Researcher: The target is the probable molybdenum cofactor guanylyltransferase from Methanothermobacter thermautotrophicus.

Target sequence: MSELDSVAVLCGGRGRRMGSDKGLLLMDDRPFIEIITAKLLGHFSDVLVVLRDTDQAGTYRGILDDRVRILTDELPGAGPLGGIYTALGNISGDAALFLPCDAPLVTDEFLVNMKECFRRLGDSCDAIVPWGDDGPEPLHAVYSARVRGTVEALLSKNKRRVGTLIESINSCRIAAIRLDPTLQSFRNFNRPEDLRI

Starting minibinder sequence: MKNKNFSKKQKKIRKILNKIKKFLVKAARFLQSQGNLAKKLQKKILLLLKRIRKLLKKDIIKKKDVKKVIKEAKKIAKEFKKVKKKVQ

This is the structural model for those sequences.
Amino acid sequence: MSELDSVAVLCGGRGRRMGSDKGLLLMDDRPFIEIITAKLLGHFSDVLVVLRDTDQAGTYRGILDDRVRILTDELPGAGPLGGIYTALGNISGDAALFLPCDAPLVTDEFLVNMKECFRRLGDSCDAIVPWGDDGPEPLHAVYSARVRGTVEALLSKNKRRVGTLIESINSCRIAAIRLDPTLQSFRNFNRPEDLRI
Amino acid sequence: MKNKNFSKKQKKIRKILNKIKKFLVKAARFLQSQGNLAKKLQKKILLLLKRIRKLLKKDIIKKKDVKKVIKEAKKIAKEFKKVKKKVQ
């Protein structure tokens, strides 16, 4: 039984969102992606960041710890599925935790609990997906590398929703509050006025 | 919060660096609202912020390092003024 040692942060988002790269938004004086990856390095030996393209790779390289690997999305225009596909093709193990770059408040408890869930469920589930009052959290989920073929098949049919992927594989649900009783890990920060300085 | 007893000279240096930091944060947030318009300037700001954070962690900050930060901050301010005029 393998441990969950890989985590990927998805930083692609052109076309879905207007404006800036969300990973470079500041909490105080630190970019979100720097805050997130610094915490992840305390929990995972294989930390990846997936960018839309090479255009900003130098900026991310300059602000991130040298241990963080920076990948470029292999399937441009495929939305989050492209990032999932890309990361799963480059991880050192059989599965990875995925996180969005606009959720800088991810907690230690969430990370520890997700590793525990993977130890129990990783062999029997293609994905472990948190489920809250508002439905699934598909971008705070574990995906097995074995789902890459399903992602390819969906994309070949122009199906780009992560929800469709979850429906197409053996997805196991876990209550979001059991992963993080504070639910802070799931807060997204999409606008400057959502930030407290 | 760390509460270190800094010399009068070190307190003055840290005050200067914190003023520059506040300007850089405001500039970065403005540029982020403009999408990809000024990516090169955004990079300069984020790297200088990282350098300032590293300096503020030191027990003693050398004057030569502060002078380098001030020089780069002045270049950023000139570039930022031009960008701000273009979008206003």

Modeller: Every structure and effect on binding described here is a computed prediction, not a laboratory measurement.

Researcher: Do the binder changes V25→N, A28→M, Q42→M and K43→L raise, lower or preserve binding?

Modeller: They lower predicted binding sharply. Binder N25 hydrogen-bonds to target D29 but gives up valine's contact with target L26, which M28 now meets. On the binder's second helix, M42 has no lasting partner, L43 only grazes target T59, and K50 loses its hydrogen bond to target G62. That helix appears to loosen, though no single change can be blamed. The starting sequence remains the parent, the best design so far.

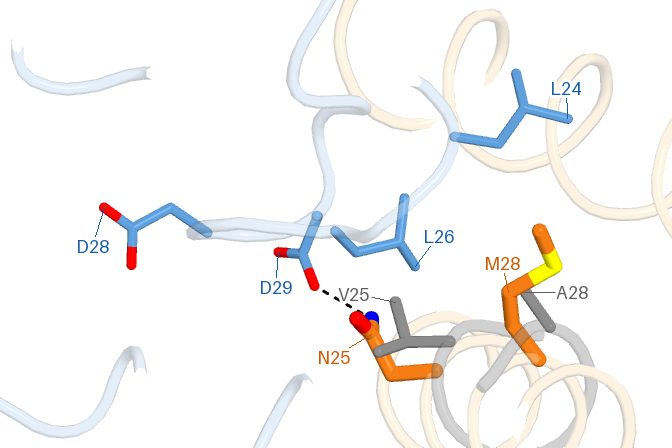
Binder changes V25→N and A28→M, with old side chains gray, new ones orange, and target L24, L26, D28 and D29 blue. Only one of the repeated predictions is pictured each time, with dashes for its possible hydrogen bonds; some don't hold up in repeat predictions, and the text doesn't count them.

Researcher: Are R29→L, G35→Y, N36→T and Q42→M favourable or unfavourable together?

Modeller: Strongly unfavourable in the prediction, so the parent stays. The original residues touched the target lightly at most, and the variant cannot be placed reliably. Replacing a flexible glycine might strain the binder's loop, but the contacts do not establish a cause.

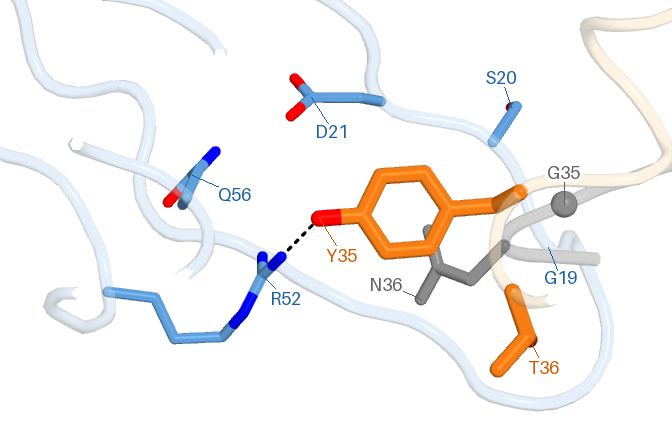
Binder changes G35→Y and N36→T, with target G19, S20, D21, R52 and Q56.

Researcher: Would a design with K21→Q, Q32→M, K43→Q and R53→S outcompete the parent?

Modeller: No, it is predicted to lose badly and is dropped. In the parent, binder K21 forms a salt bridge with target D29, while binder Q32 and R53 hydrogen-bond to the target backbone at L24 and D29. Binder K43 rests against target T59. Replacing them all may remove too many anchors, as no dependable binding arrangement emerges.

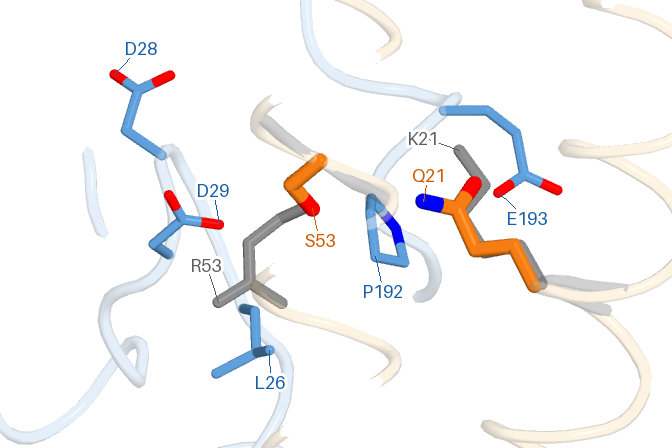
Binder changes R53→S and K21→Q, with the old binder overlaid on the new pose beside target L26, D28, D29, P192 and E193.

Researcher: Are F30→W, Q42→E, K57→E and V66→A predicted to strengthen or weaken binding?

Modeller: Neither; predicted binding stays about the same, and the parent is kept. Only binder position 42 reaches the target, brushing its L24 before and after. The salt bridge from binder K39 to target D55 disappears, suggesting it is dispensable, though new contacts elsewhere could compensate.

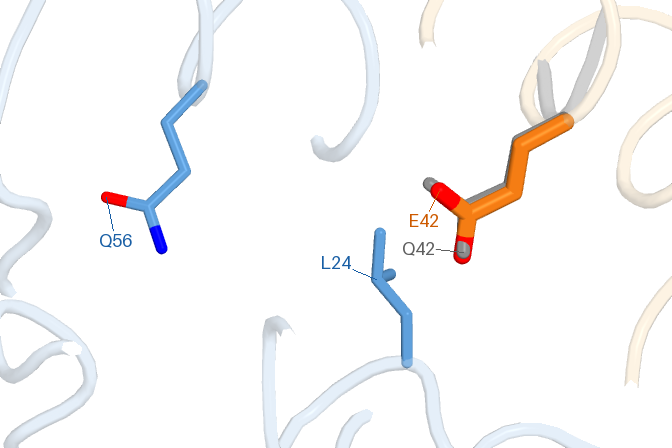
Binder change Q42→E, with target L24 and Q56.

Researcher: Is the combination Q32→M, N36→L, K39→N and K50→H an upgrade?

Modeller: No, a large predicted downgrade, and it is set aside. Binder M32 lies against target L24 and L25, and H50 against target I63, but the hydrogen bonds that Q32 and K50 made to the target backbone are gone. Binder N39 loses target D55 and Q56, and L36 finds no partner. Mere contact may be a poor substitute for those polar links.

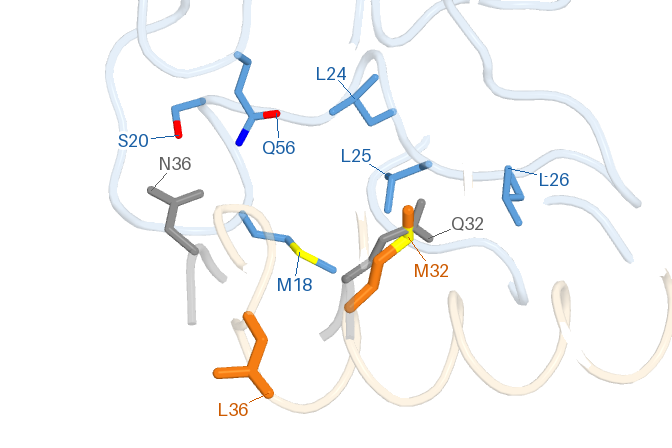
Binder changes Q32→M and N36→L, with target M18, S20, L24, L25, L26 and Q56.

Researcher: Is binding diminished with V25→N, R29→V, G35→L and K50→M?

Modeller: Yes, predicted binding is greatly diminished, so the parent stands. The new placement is too uncertain to interpret. Plausible costs are the nonpolar contact of binder V25 with target L26, and binder K50's bond to the backbone of target G62, which methionine's side chain cannot donate.

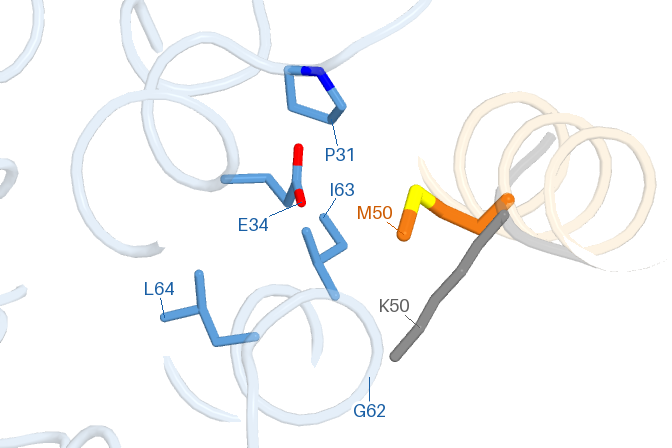
Binder change K50→M, with target P31, E34, G62, I63 and L64.

Researcher: Do Q32→N, L46→F, L47→V and K50→V raise, lower or preserve binding?

Modeller: They lower modelled binding steeply and are discarded. In the parent, binder L46 sits against target L24 and L47 against target G62. The variant has no trustworthy placement, but binder N32 and V50 may be unable to maintain the bonds to the target backbone, since asparagine is shorter than glutamine and valine has no side-chain donor.

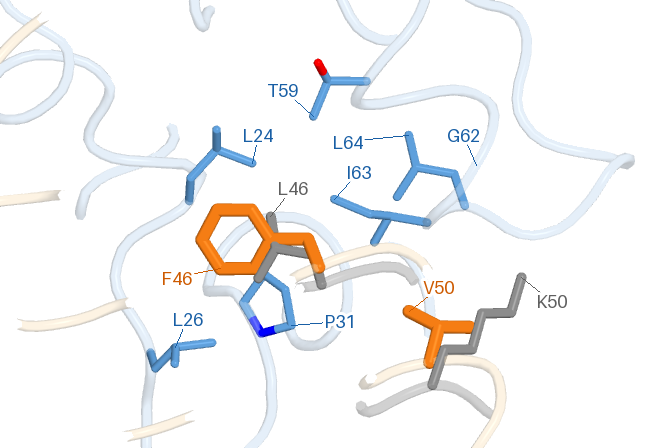
Binder changes L46→F and K50→V, with target residues including L24, L26, G62 and I63.

Researcher: Is R29→W alone favourable or unfavourable?

Modeller: Probably unfavourable in the prediction, so it is not kept. Binder R29 only skimmed target L26 and D28. Tryptophan spreads across target L25, L26 and N190 through P192, and hydrogen-bonds to the L26 backbone. However, binder Q32 loses its bond to target L24, so the bulky ring may displace something more valuable than it adds.

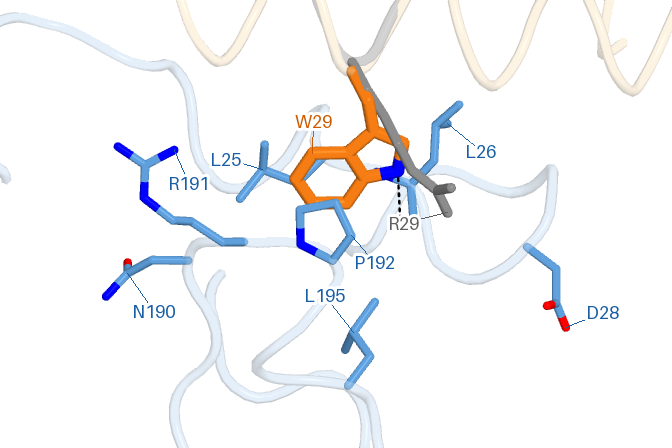
Binder change R29→W, with target residues including L25, L26, N190, R191 and P192.

Researcher: Would the K44→R variant outcompete the parent?

Modeller: Plausibly not; they look evenly matched in the prediction, and the parent stays. Neither side chain at this second-helix position holds a target contact. A backbone hydrogen bond appears between binder N36 and target G19 without evident benefit.

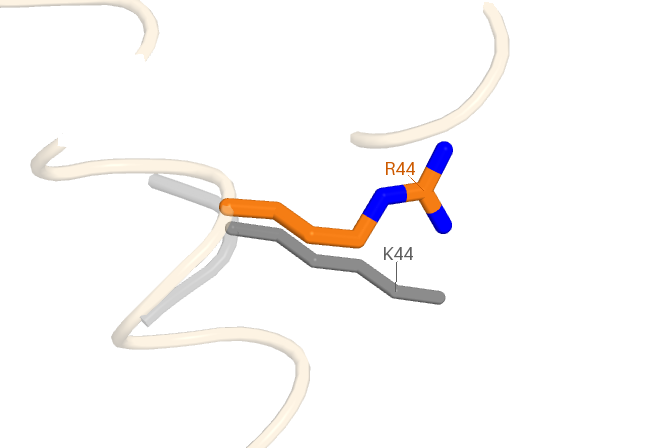
Binder change K44→R, with no target residue close enough to draw.

Researcher: Is L49→I predicted to strengthen or weaken binding?

Modeller: Predicted to strengthen it, and this becomes the parent. On the binder's second helix, L49 only brushed target L26 and D29, whereas I49 settles against D29. Isoleucine is the same size but branches nearer the backbone, so the gain probably comes from a better fit in shape.

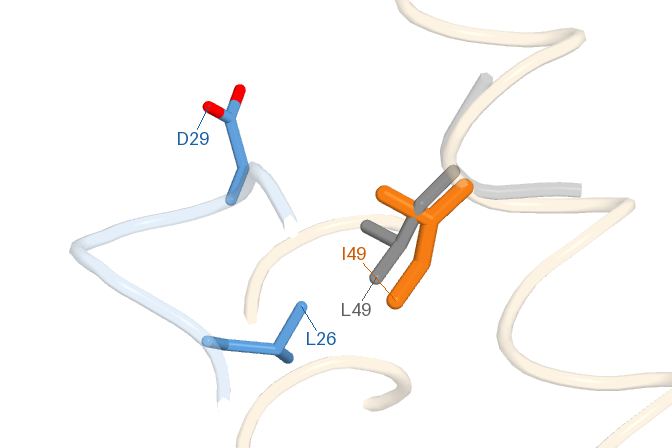
Binder change L49→I, with target L26 and D29.

Researcher: Is adding V25→M, Q32→M, K39→I and L46→Y an upgrade?

Modeller: No, a large computed downgrade, leaving the parent in place. Binder M25 and M32 touch more of the target, and Y46 bonds to the backbone of target L24 as Q32 formerly did. But binder I39 cannot keep the salt bridge to target D55, I49 leaves target D29, and K50 loses target G62 and I63. The added bulk may unseat the binder.

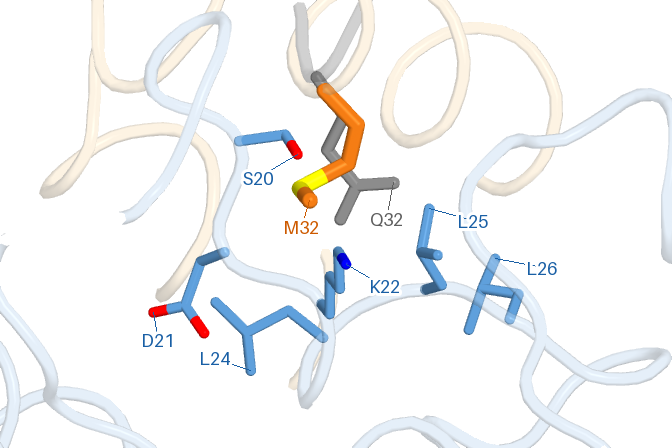
Binder change Q32→M, with target S20, D21, K22, L24, L25 and L26.

Researcher: Is binding diminished with A38→P, L47→Y, K54→S and K62→D?

Modeller: No, predicted binding is slightly enhanced, and all four changes enter the parent. Binder L47 rested on target G62; Y47 keeps that contact, adds target I63, and hydrogen-bonds to the target backbone at G58, T59 and G62. A ring tipped with a hydroxyl suits such exposed helical backbone. The other changed residues make no lasting contact, so tyrosine is the likeliest contributor, though it is not isolated. Binder K39 again loses its salt bridge.

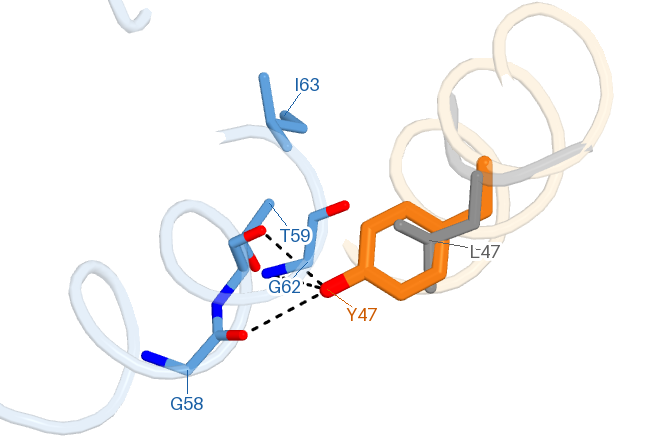
Binder change L47→Y, with target G58, T59, G62 and I63.

Researcher: Do M1→N, A28→V, R29→N and I60→V raise, lower or preserve binding?

Modeller: They preserve predicted binding and are not adopted. On the binder's first helix, V28 meets target L26 more fully than alanine did, and N29 lies against target P192, as R29 does in the current parent. Binder loop positions 1 and 60 remain out of steady contact.

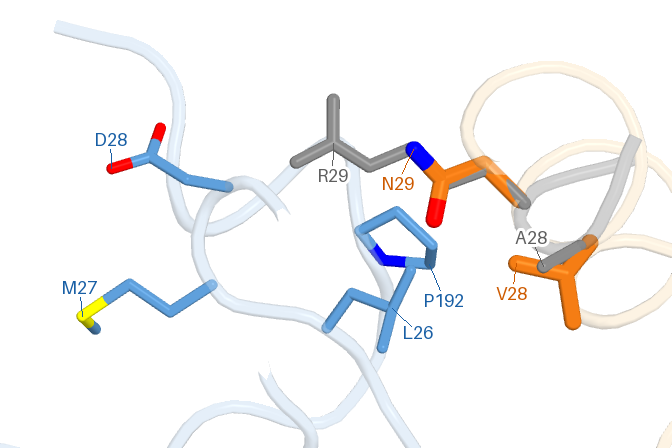
Binder changes R29→N and A28→V, with target L26, M27, D28 and P192.

Researcher: Is the set K19→R, A28→V, R29→N and Q42→E favourable or unfavourable?

Modeller: Slightly favourable in the prediction, making it the new parent. Binder V28 again improves contact with target L26, and N29 retains target P192. Those changes also appeared in the preceding neutral design, yet binder R19 has no steady partner and E42, like Q42, only grazes target L24. The contacts do not explain the small difference.

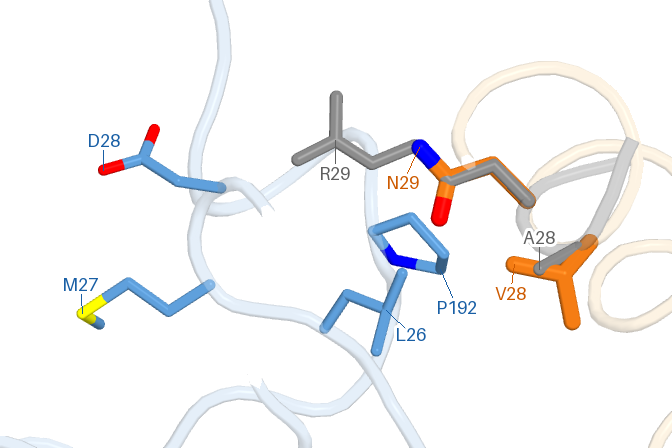
Binder changes R29→N and A28→V, with target L26, M27, D28 and P192.

Researcher: Would the K50→W variant outcompete this parent?

Modeller: No, it is expected to lose by a wide margin, so lysine stays. In this parent, binder K50 hydrogen-bonds to the backbone of target I63; tryptophan touches I63 without that bond. Binder Y47 also loses its bonds to target G58 and T59, and L46 loses target L26. A slender, flexible donor seems important here, consistent with the poor designs containing histidine, methionine or valine at this position.

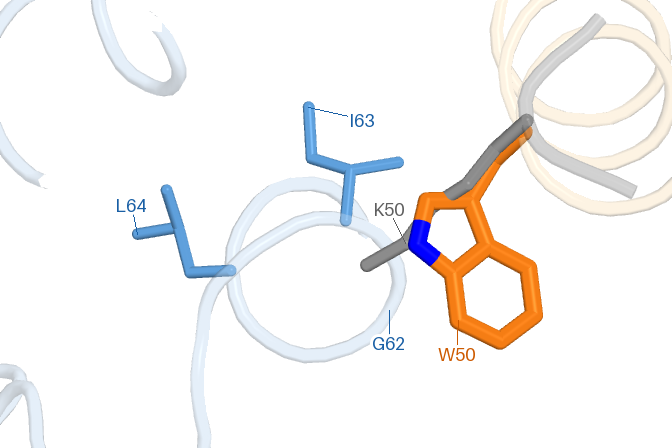
Binder change K50→W, with target G62, I63 and L64.

Researcher: Are N3→K, N29→R, G35→P and Y47→L predicted to strengthen or weaken binding?

Modeller: Neither; predicted binding is about level, and the parent is retained. Binder L47 keeps target G62 but loses tyrosine's hydrogen bonds. Meanwhile, binder R29 trades target P192 for bonds to the target backbone at L26 and D28, K39 regains target D55, and E42 bonds to target S20. Binder K3 and P35 have no steady partners. The gains may offset the losses, and tyrosine appears replaceable in this setting.

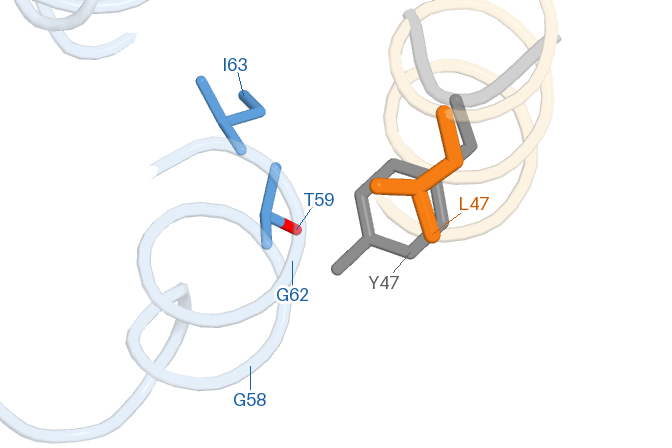
Binder change Y47→L, with target G58, T59, G62 and I63.

Researcher: Is K44→R an upgrade on the current parent?

Modeller: No, more of a predicted sidegrade, and it is not carried forward. Binder position 44 still has no lasting contact. Elsewhere, binder Q32 gains a hydrogen bond to target R191, while N29 leaves target P192 and R53 loses its bond to target D29, with little net effect.

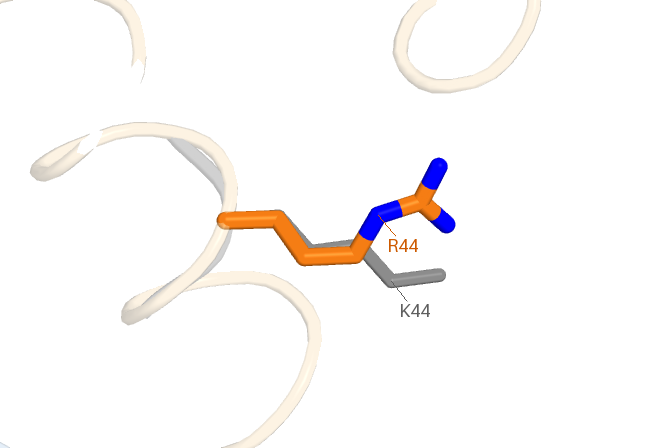
Binder change K44→R, with no target residue near enough to show.

Researcher: Which design is best overall?

Modeller: The one carrying K19→R, A28→V, R29→N, A38→P, Q42→E, L47→Y, L49→I, K54→S and K62→D. It is predicted to bind far better than the start, with a confidently modelled interface.

Final sequence: MKNKNFSKKQKKIRKILNRIKKFLVKAVNFLQSQGNLPKKLEKKILYLIKRIRSLLKKDIIDKKDVKKVIKEAKKIAKEFKKVKKKVQ

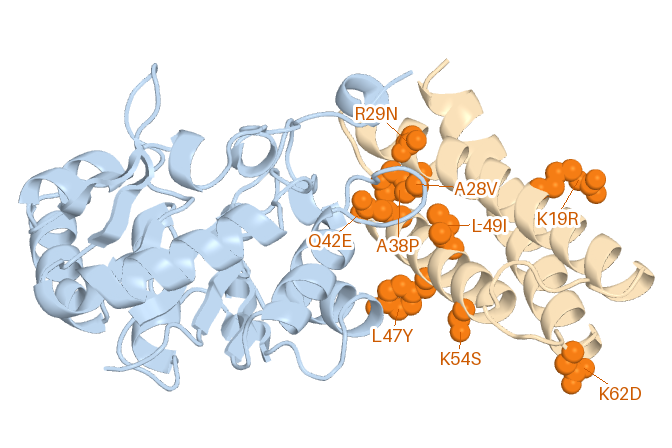
The whole final complex, with the target pale blue, the binder pale orange, and side chains that differ from the start as orange spheres.

Researcher: What does this target want from a binder?

Modeller: The predictions favour compact nonpolar side chains flanked by hydrogen bonds to the target backbone. Binder V25, V28 and L46 cover the patch formed by target L24 and L26. Binder I49 fits against target D29 and is the only gain traced to a single change.

For the polar links, they favour lysine at binder position 50, reaching the target backbone around G62 and I63, and glutamine at 32, reaching that of target L24. Binder K21 and R53 offer positive side chains to target D29, and Y47 suits the target helix from G58 to I63, although leucine can serve. Support for Q32, K21, R53 and Y47 is less direct, since none is changed alone.

The predictions argue against replacing binder K50, especially with tryptophan, or giving up Q32's hydrogen bond. They probably disfavour tryptophan at binder position 29, and aromatics at 46 appear only in much poorer designs. Binder K39's salt bridge looks expendable, but avoid adding bulk that buys contact at the expense of the bonds from K50 and Q32 to the target backbone.